# Interface mutations in a minibinder against an MPN domain-containing protein

The target is an MPN domain-containing protein from Nitrospinota.

Target sequence: MLNKEALEKIYSHAIQEYPDECCGIVTGDGMGITIVHKCTNIQNELHEKDPERYVRDARTAYHIDPKEMLNIFKDAEKKGLKVIAFYHSHPDHAAYFSQEDVDLAMFGDEPSYPDAEYIVVSLSNGKADEAASFKWDEAKKCFHKRLII

Starting binder sequence: GQAKKFSLNLYNKFRKAYKKSPKPRELLEKVRSVAKEAKEFRAKNAPNSRKVNQAISMFEVLIEEIEKKLQ

This is the structural model for those sequences.
């Protein structure tokens, strides 16, 4: 479970980007070291440049800047850290984990990050309203939802 | 389905293989080939898939990183 300080950074990031979706990556050692990486959601740029391929804008979709993602993975390896969470927000929608979110998390029938949490923050009128963690349950072969707020 | 093979996990496997590769030019050609295959799959089967789009964007960044290192 992420600590309170990390969750507060995630909530602040979601509020800052409202009404667009925010996104980011959390790295850590699973013990006490935790780094929240606020990522750029480039979905609006992609939508503007290629609207036939990227049909939705950042209010209902996200795309983590791939250069930022590469740099985060390199930084984590230098520091002996691993990815412990991904997060994004749902402006004015509930904290659910869509089939698209599941698809992004999976490689074939197995999760790419079986130990990571996927945090979804729901916002209502620019305020954090609900947050949930989704984590792979190997026994049930699905993501298990846990309410945070 | 075919979209299942294009994921962040596959990107990470290539990235790790590149860091350890004694032949970075061969790895570059392999990543280029996978990116081309992913683009062809997308055009025919999954033009709006977020999973496939994200995988392609990550492959393209990896290709750029390897190209810069080999300059």
């Amino acid at each position: 479970m992420l600590n309170k300080e990390a969750l507060e950074k995630i909530y602040s990031h979601a509020i800052q980007e409202y009404p667009d979706e925010c996104c980011g990556i959390v790295t850590g050692d699973g013990m006490g070291i935790t780094i929240v990486h606020k990522c750029t959601n480039i979905q609006n740029e992609l939508h503007e440049k290629d609207p036939e391929r990227y049909v939705r804008d950042a209010r209902t979709a996200y795309h983590i800047d791939p250069k930022e993602m590469l740099n985060i993975f390199k930084d984590a390896e230098k520091k002996g850290l691993k990815v412990i969470a991904f997060y994004h927000s749902h402006p004015d929608h509930a904290a659910y984990f869509s089939q698209e979110d599941v698809d992004l998390a999976m490689f074939g029938d197995e999760p790419s990050y079986p130990d990571a949490e996927y945090i979804v923050v729901s916002l209502s009128n620019g305020k954090a309203d609900e947050a949930a963690s989704f984590k792979w349950d190997e026994a049930k072969k699905c993501f298990h939802k846990r309410l945070i707020i | 389905g075919q979209a299942k093979k294009f994921s962040l996990n596959l990107y990470n496997k290539f990235r790790k293989a590149y860091k350890k590769s004694p032949k970075p030019r061969e790895l570059l050609e392999k990543v280029r080939s996978v990116a081309k295959e992913a683009k062809e799959f997308r055009a025919k089967n999954a033009p709006n898939s977020r999973k496939v789009n994200q995988a392609i964007s990550m492959f393209e960044v990896l290709i750029e990183e390897i190209e810069k290192k080999l300059q």

Binding has not been measured, and every structure and effect described here is a computational prediction.

## Helix 3 and the N-terminal loop

In silico, Q54->H should lower affinity for the target. On binder helix 3, histidine keeps glutamine's contacts with target H63 and L104 and adds a hydrogen bond to H63. However, binder R50 loses its salt bridge to target E100, and binder K51 its packing against target D103. The ring may disturb its neighbours, and the starting design remains the incumbent.

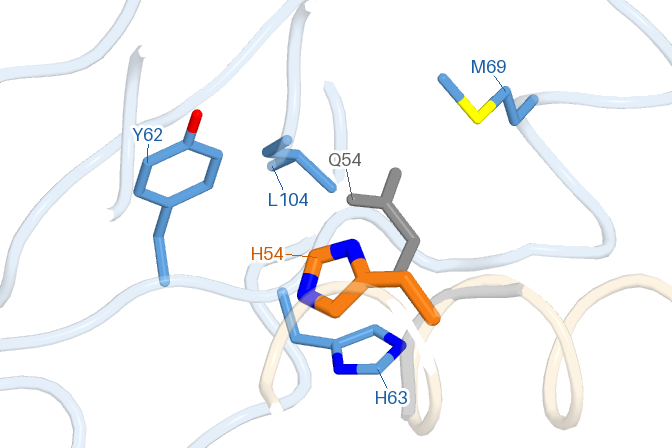
Q54->H is shown with the old side chain in gray, the new one in orange, and target Y62, H63, M69 and L104 in blue. Throughout, dashed lines are the polar contacts of just the one model drawn; the description keeps to bonds found in a majority of the models.

Grafting S57->V onto the incumbent is predicted to loosen its grip greatly. This helix 3 serine hydrogen-bonds to target H63 and rests against P66, whereas the valine candidate cannot be placed reliably on the target. Losing the hydroxyl and adding a branch in a close-fitting site are both plausible causes.

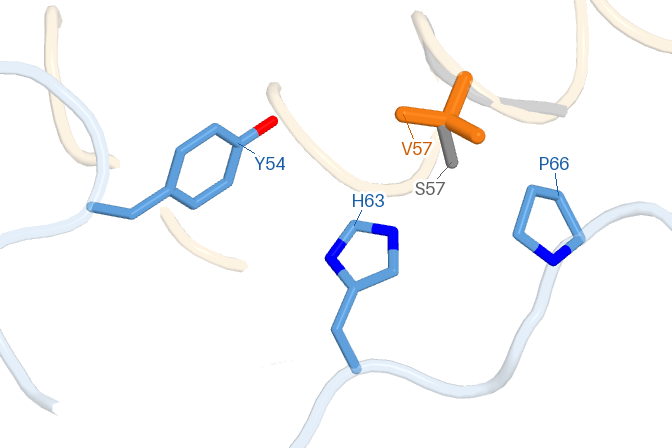
S57->V is overlaid on the incumbent's pose beside target Y54, H63 and P66.

Following S7->T, predicted binding is sharply reduced. The serine, in the binder's N-terminal loop, lies against target F107, and this candidate also yields no trustworthy complex. Threonine retains the hydroxyl, so its extra methyl group may crowd the site or alter the loop's shape.

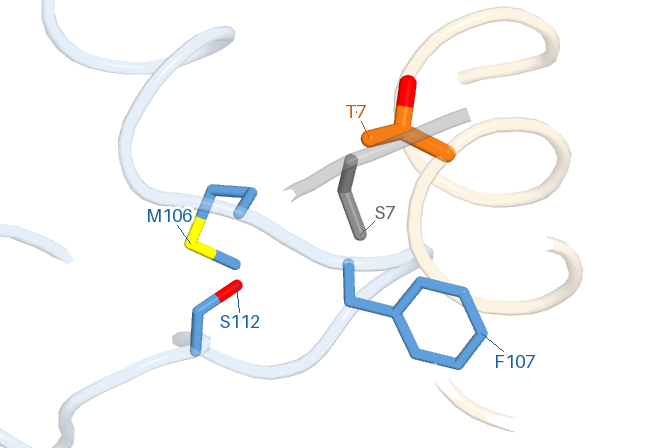
S7->T is overlaid on the incumbent's pose beside target M106, F107 and S112.

## Around target R53 and L70

Relative to the incumbent, N53->D weakens the modelled association. The asparagine on binder helix 3 contacts target R53 and Y54, but aspartate keeps only Y54. A negative charge might seem suited to the nearby arginine, yet no salt bridge forms.

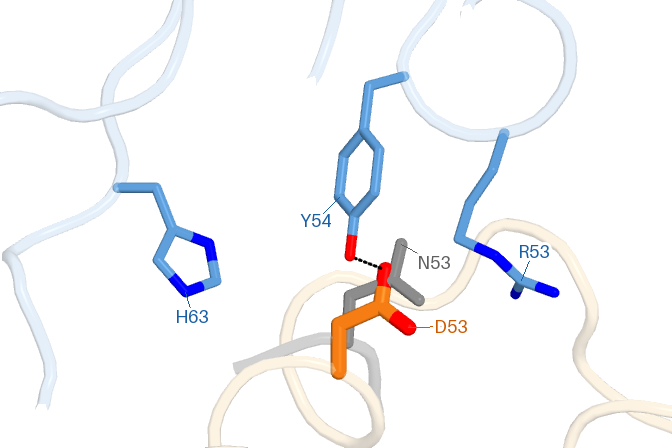
Binder N53->D is shown with target R53, Y54 and H63.

Predicted binding improves with N48->T, and this candidate becomes the incumbent. In the loop before binder helix 3, asparagine only grazes target E52, R53 and V55. Threonine settles against R53 and V55, and binder Q54 gains a hydrogen bond to the backbone of target Y62. A closer local fit may explain the gain in this sequence background.

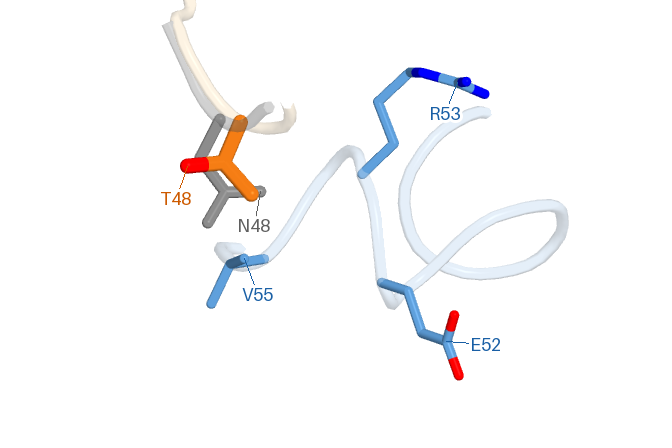
N48->T is shown with target E52, R53 and V55.

In silico, R42->Q should lower affinity substantially. The arginine on binder helix 2 leans on target R53 despite their like charges. Glutamine removes the repulsion but also most of the contact, and the hydrogen bond from binder Q54 to target Y62 disappears. These changes alone may not account for so large a drop.

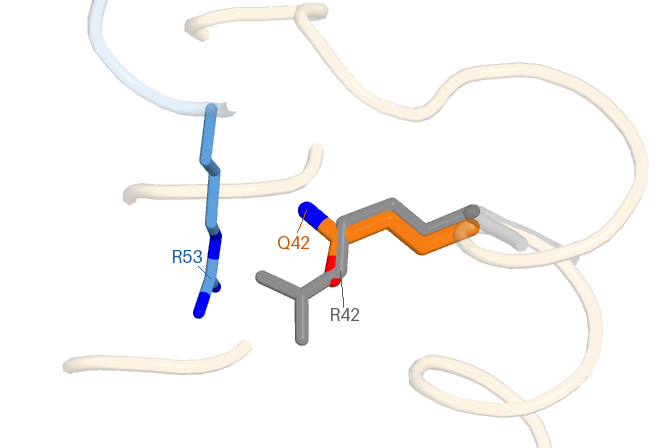
R42->Q is shown with target R53.

Introducing L62->K is expected to loosen the incumbent's grip considerably. The helix 3 leucine makes a hydrophobic contact with target L70, which lysine hardly reaches, and binder E65 also loses its contact with L70. A charged side chain probably suits this nonpolar spot poorly.

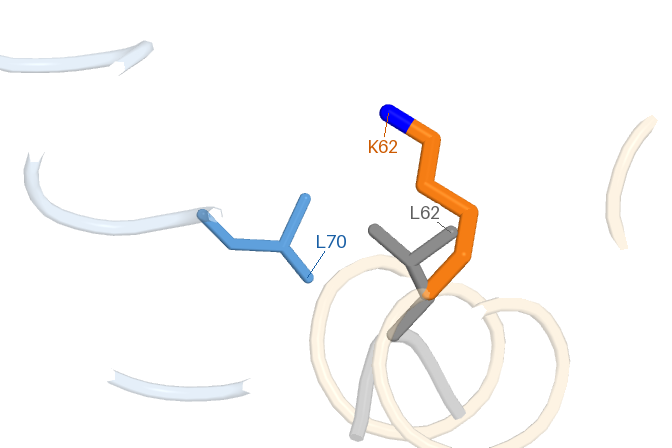
L62->K is shown with target L70.

Following R42->W, computed binding is essentially unaltered, so arginine stays. Tryptophan makes no lasting target contact, and binder Q54 again loses its bond to target Y62. Meanwhile, binder N12 gains a hydrogen bond to target Y113, and binder R50 and K51 gain contacts with target A61 and L104, respectively. These gains may provide compensation that the glutamine candidate lacks.

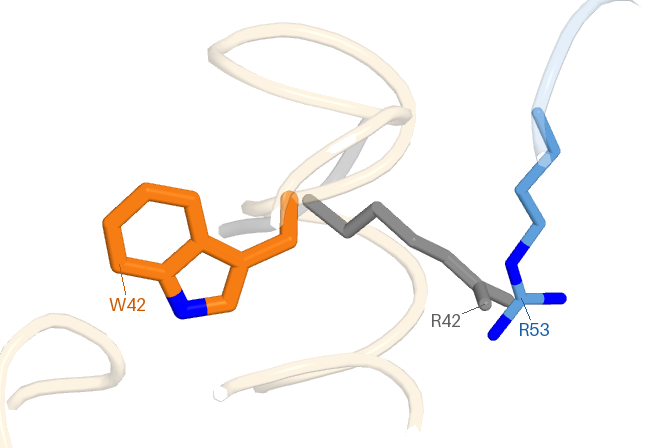
R42->W is shown with target R53.

## The target helix from K67 to E77

Relative to the incumbent, R15->F strengthens the predicted association and is carried forward. On binder helix 1, arginine only brushes target F73, whereas phenylalanine lies against L70, F73 and K74. The ring probably suits the nonpolar surface formed by these residues, including the lysine's aliphatic stem. Elsewhere, binder N12 gains a hydrogen bond to target Y113, while binder Q54 loses its bond to target Y62.

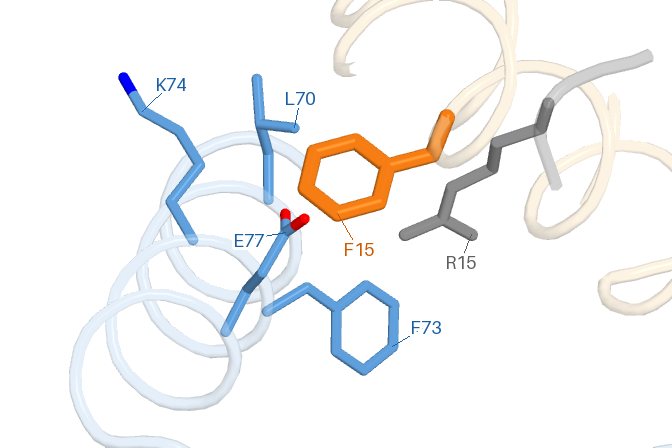
R15->F is shown with target L70, F73, K74 and E77, with the previous binder overlaid on the new pose.

Predicted binding holds with E64->M, which is not retained. Both side chains at this helix 3 position merely skim target K67, so exchanging charge for hydrophobicity appears to matter little here.

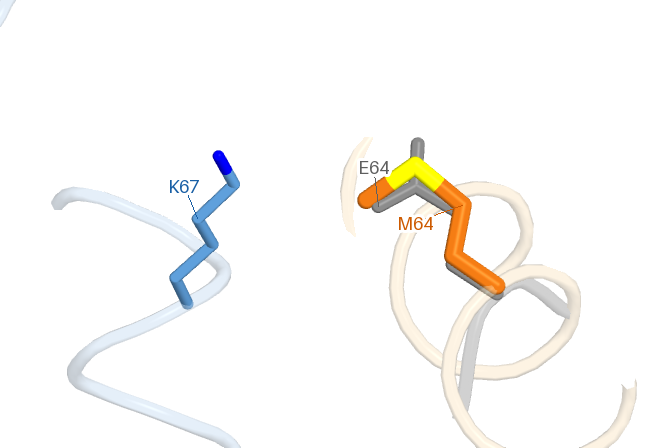
E64->M is shown with target K67.

In silico, K19->M should raise affinity, and it joins the incumbent. Both lysine and methionine on binder helix 1 contact target E77, but with methionine present, binder K16 forms a salt bridge to that glutamate. Removing one of two neighbouring positive charges may let the other pair more effectively.

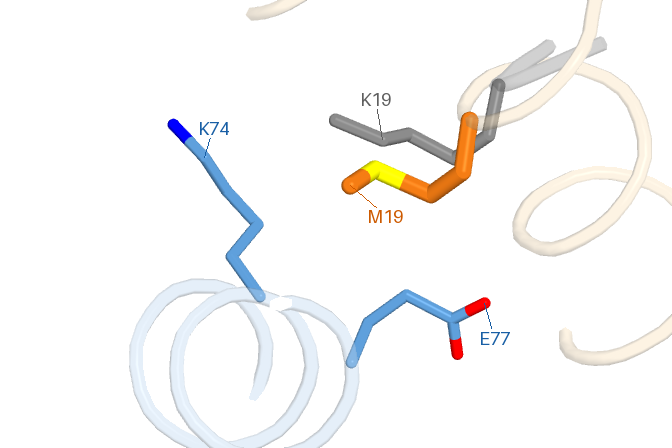
K19->M is shown with target K74 and E77.

## The binder's loops and adjoining helix ends

Grafting K4->T onto the incumbent leaves its modelled grip about the same, and lysine stays. In the N-terminal loop, lysine contacts target G108, while threonine only grazes target F107. The lysine contact seems to contribute little in this background.

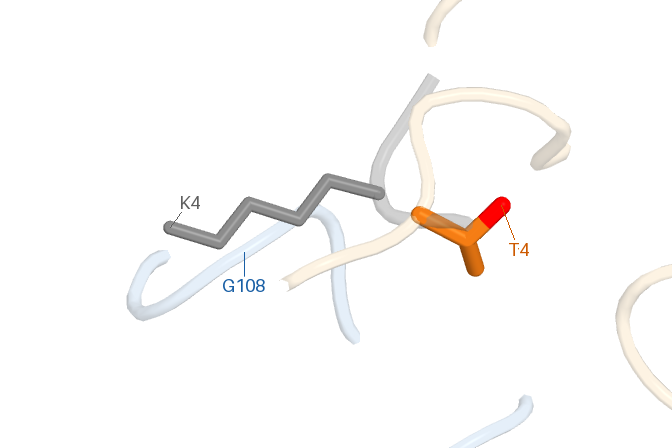
K4->T is shown with target G108.

Following N9->G, predicted binding is enhanced, giving a new incumbent. Near the start of binder helix 1, asparagine rests against target F107 and S112, whereas glycine hydrogen-bonds to S112 through its backbone. Binder K4 gains a backbone-to-backbone hydrogen bond with target G108 and a salt bridge with D109, and binder S7 regains contact with target F107. Removing the side chain may let this segment approach the target loop more closely, outweighing the contacts that binder L8 and N12 lose with target Y113.

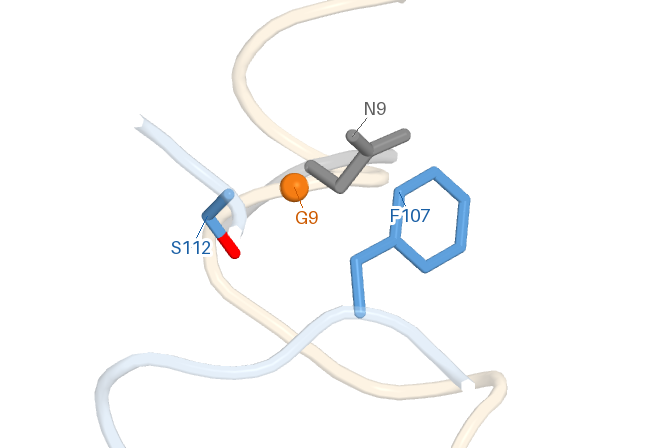
N9->G is shown with target F107 and S112.

Relative to the incumbent, the reversion T48->N does not appreciably alter the computed association, so threonine remains. Threonine here contacts target R53, while asparagine now reaches both R53 and V55. The earlier advantage of threonine therefore seems to depend on the rest of the binder.

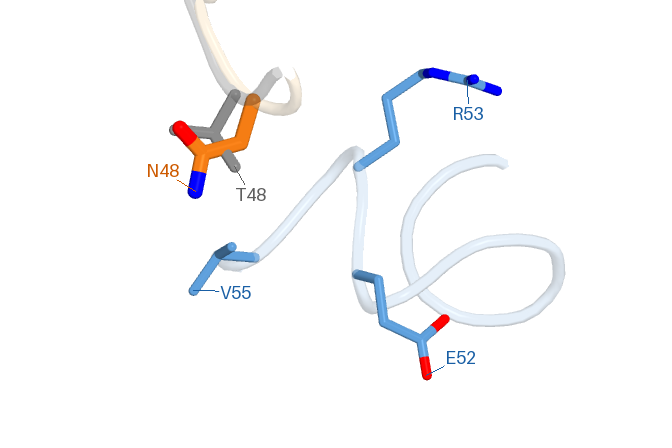
T48->N is shown with target E52, R53 and V55.

Predicted binding holds with K4->R, and the incumbent stands. Arginine reproduces lysine's packing and backbone hydrogen bond with target G108, along with the salt bridge to D109. The two positive side chains appear interchangeable here.

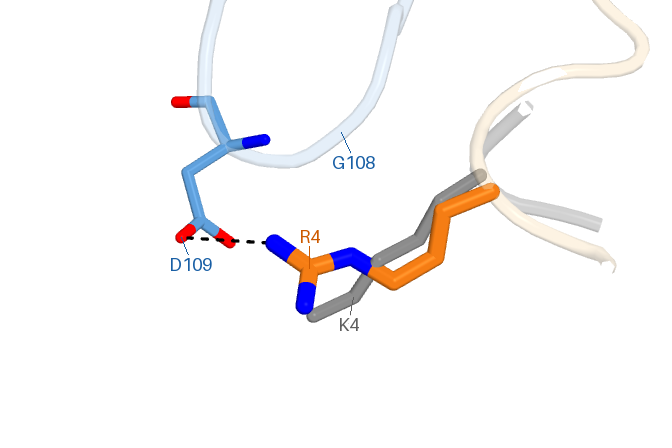
K4->R is shown with target G108 and D109.

In silico, R50->K should leave affinity about the same, and it is not adopted. On binder helix 3, lysine keeps the hydrogen bond to the backbone of target Y62 and the packing against Y62 and E100. The E100 salt bridge is lost, as is the contact of binder V61 with target K67. Lysine also reaches target L104 and avoids the close like charge of target R56, so gains and losses may cancel.

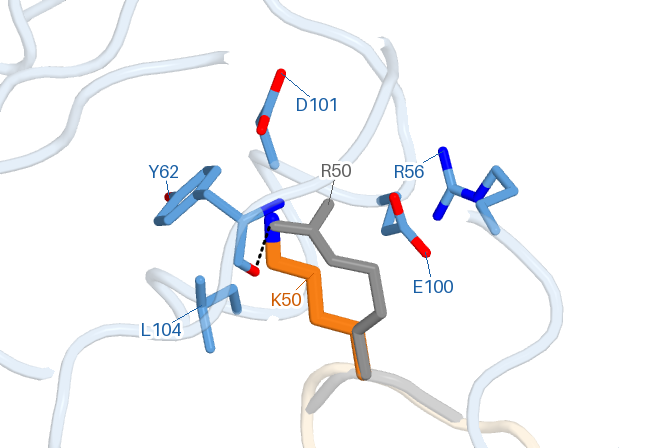
R50->K is shown with target R56, Y62, E100, D101 and L104.

## The interface as a whole

The best candidate carries N9->G + R15->F + K19->M + N48->T and is predicted to bind far better than the starting design, with a confidently modelled interface.

Final binder sequence: GQAKKFSLGLYNKFFKAYMKSPKPRELLEKVRSVAKEAKEFRAKNAPTSRKVNQAISMFEVLIEEIEKKLQ

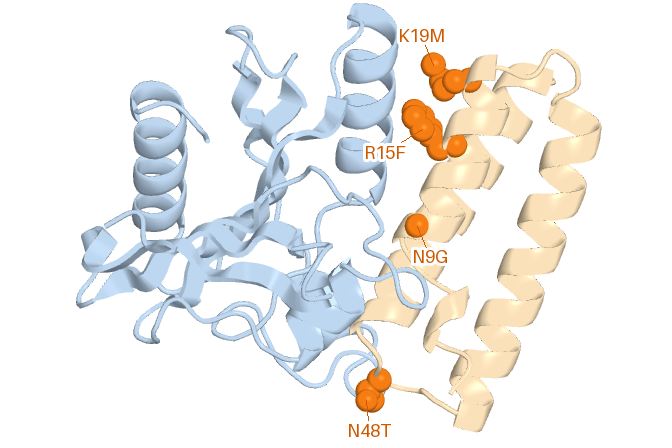
The final complex is shown with the target in pale blue, the binder in pale orange, and the side chains that differ from the start as orange spheres.

The predictions favor hydrophobic side chains against the target helix bearing P66, M69, L70 and F73. Binder F15 and L62 have direct support from mutations, while Y11, M58 and V61 cover the same surface but are untested. Salt bridges border this patch, from binder E65 to target K74 and from binder K16 to target E77, the latter appearing with uncharged methionine at position 19.

Against target Y54, Y62 and H63, the predictions favor keeping the binder's neutral polar N53, Q54 and S57, with either arginine or lysine at position 50. The target loop from F107 to S112 appears to prefer small binder residues, serine at 7 and glycine at 9, alongside a lysine or arginine at 4 that pairs with target D109. Binder positions 48 and 64 tolerate the alternatives tried once F15 is present, and position 42 accepts arginine or tryptophan.

The predictions argue most strongly against threonine at binder position 7, valine at 57, lysine at 62 and glutamine at 42. They also disfavor aspartate at 53 and histidine at 54, where a complementary charge or an extra hydrogen bond comes at the expense of existing contacts.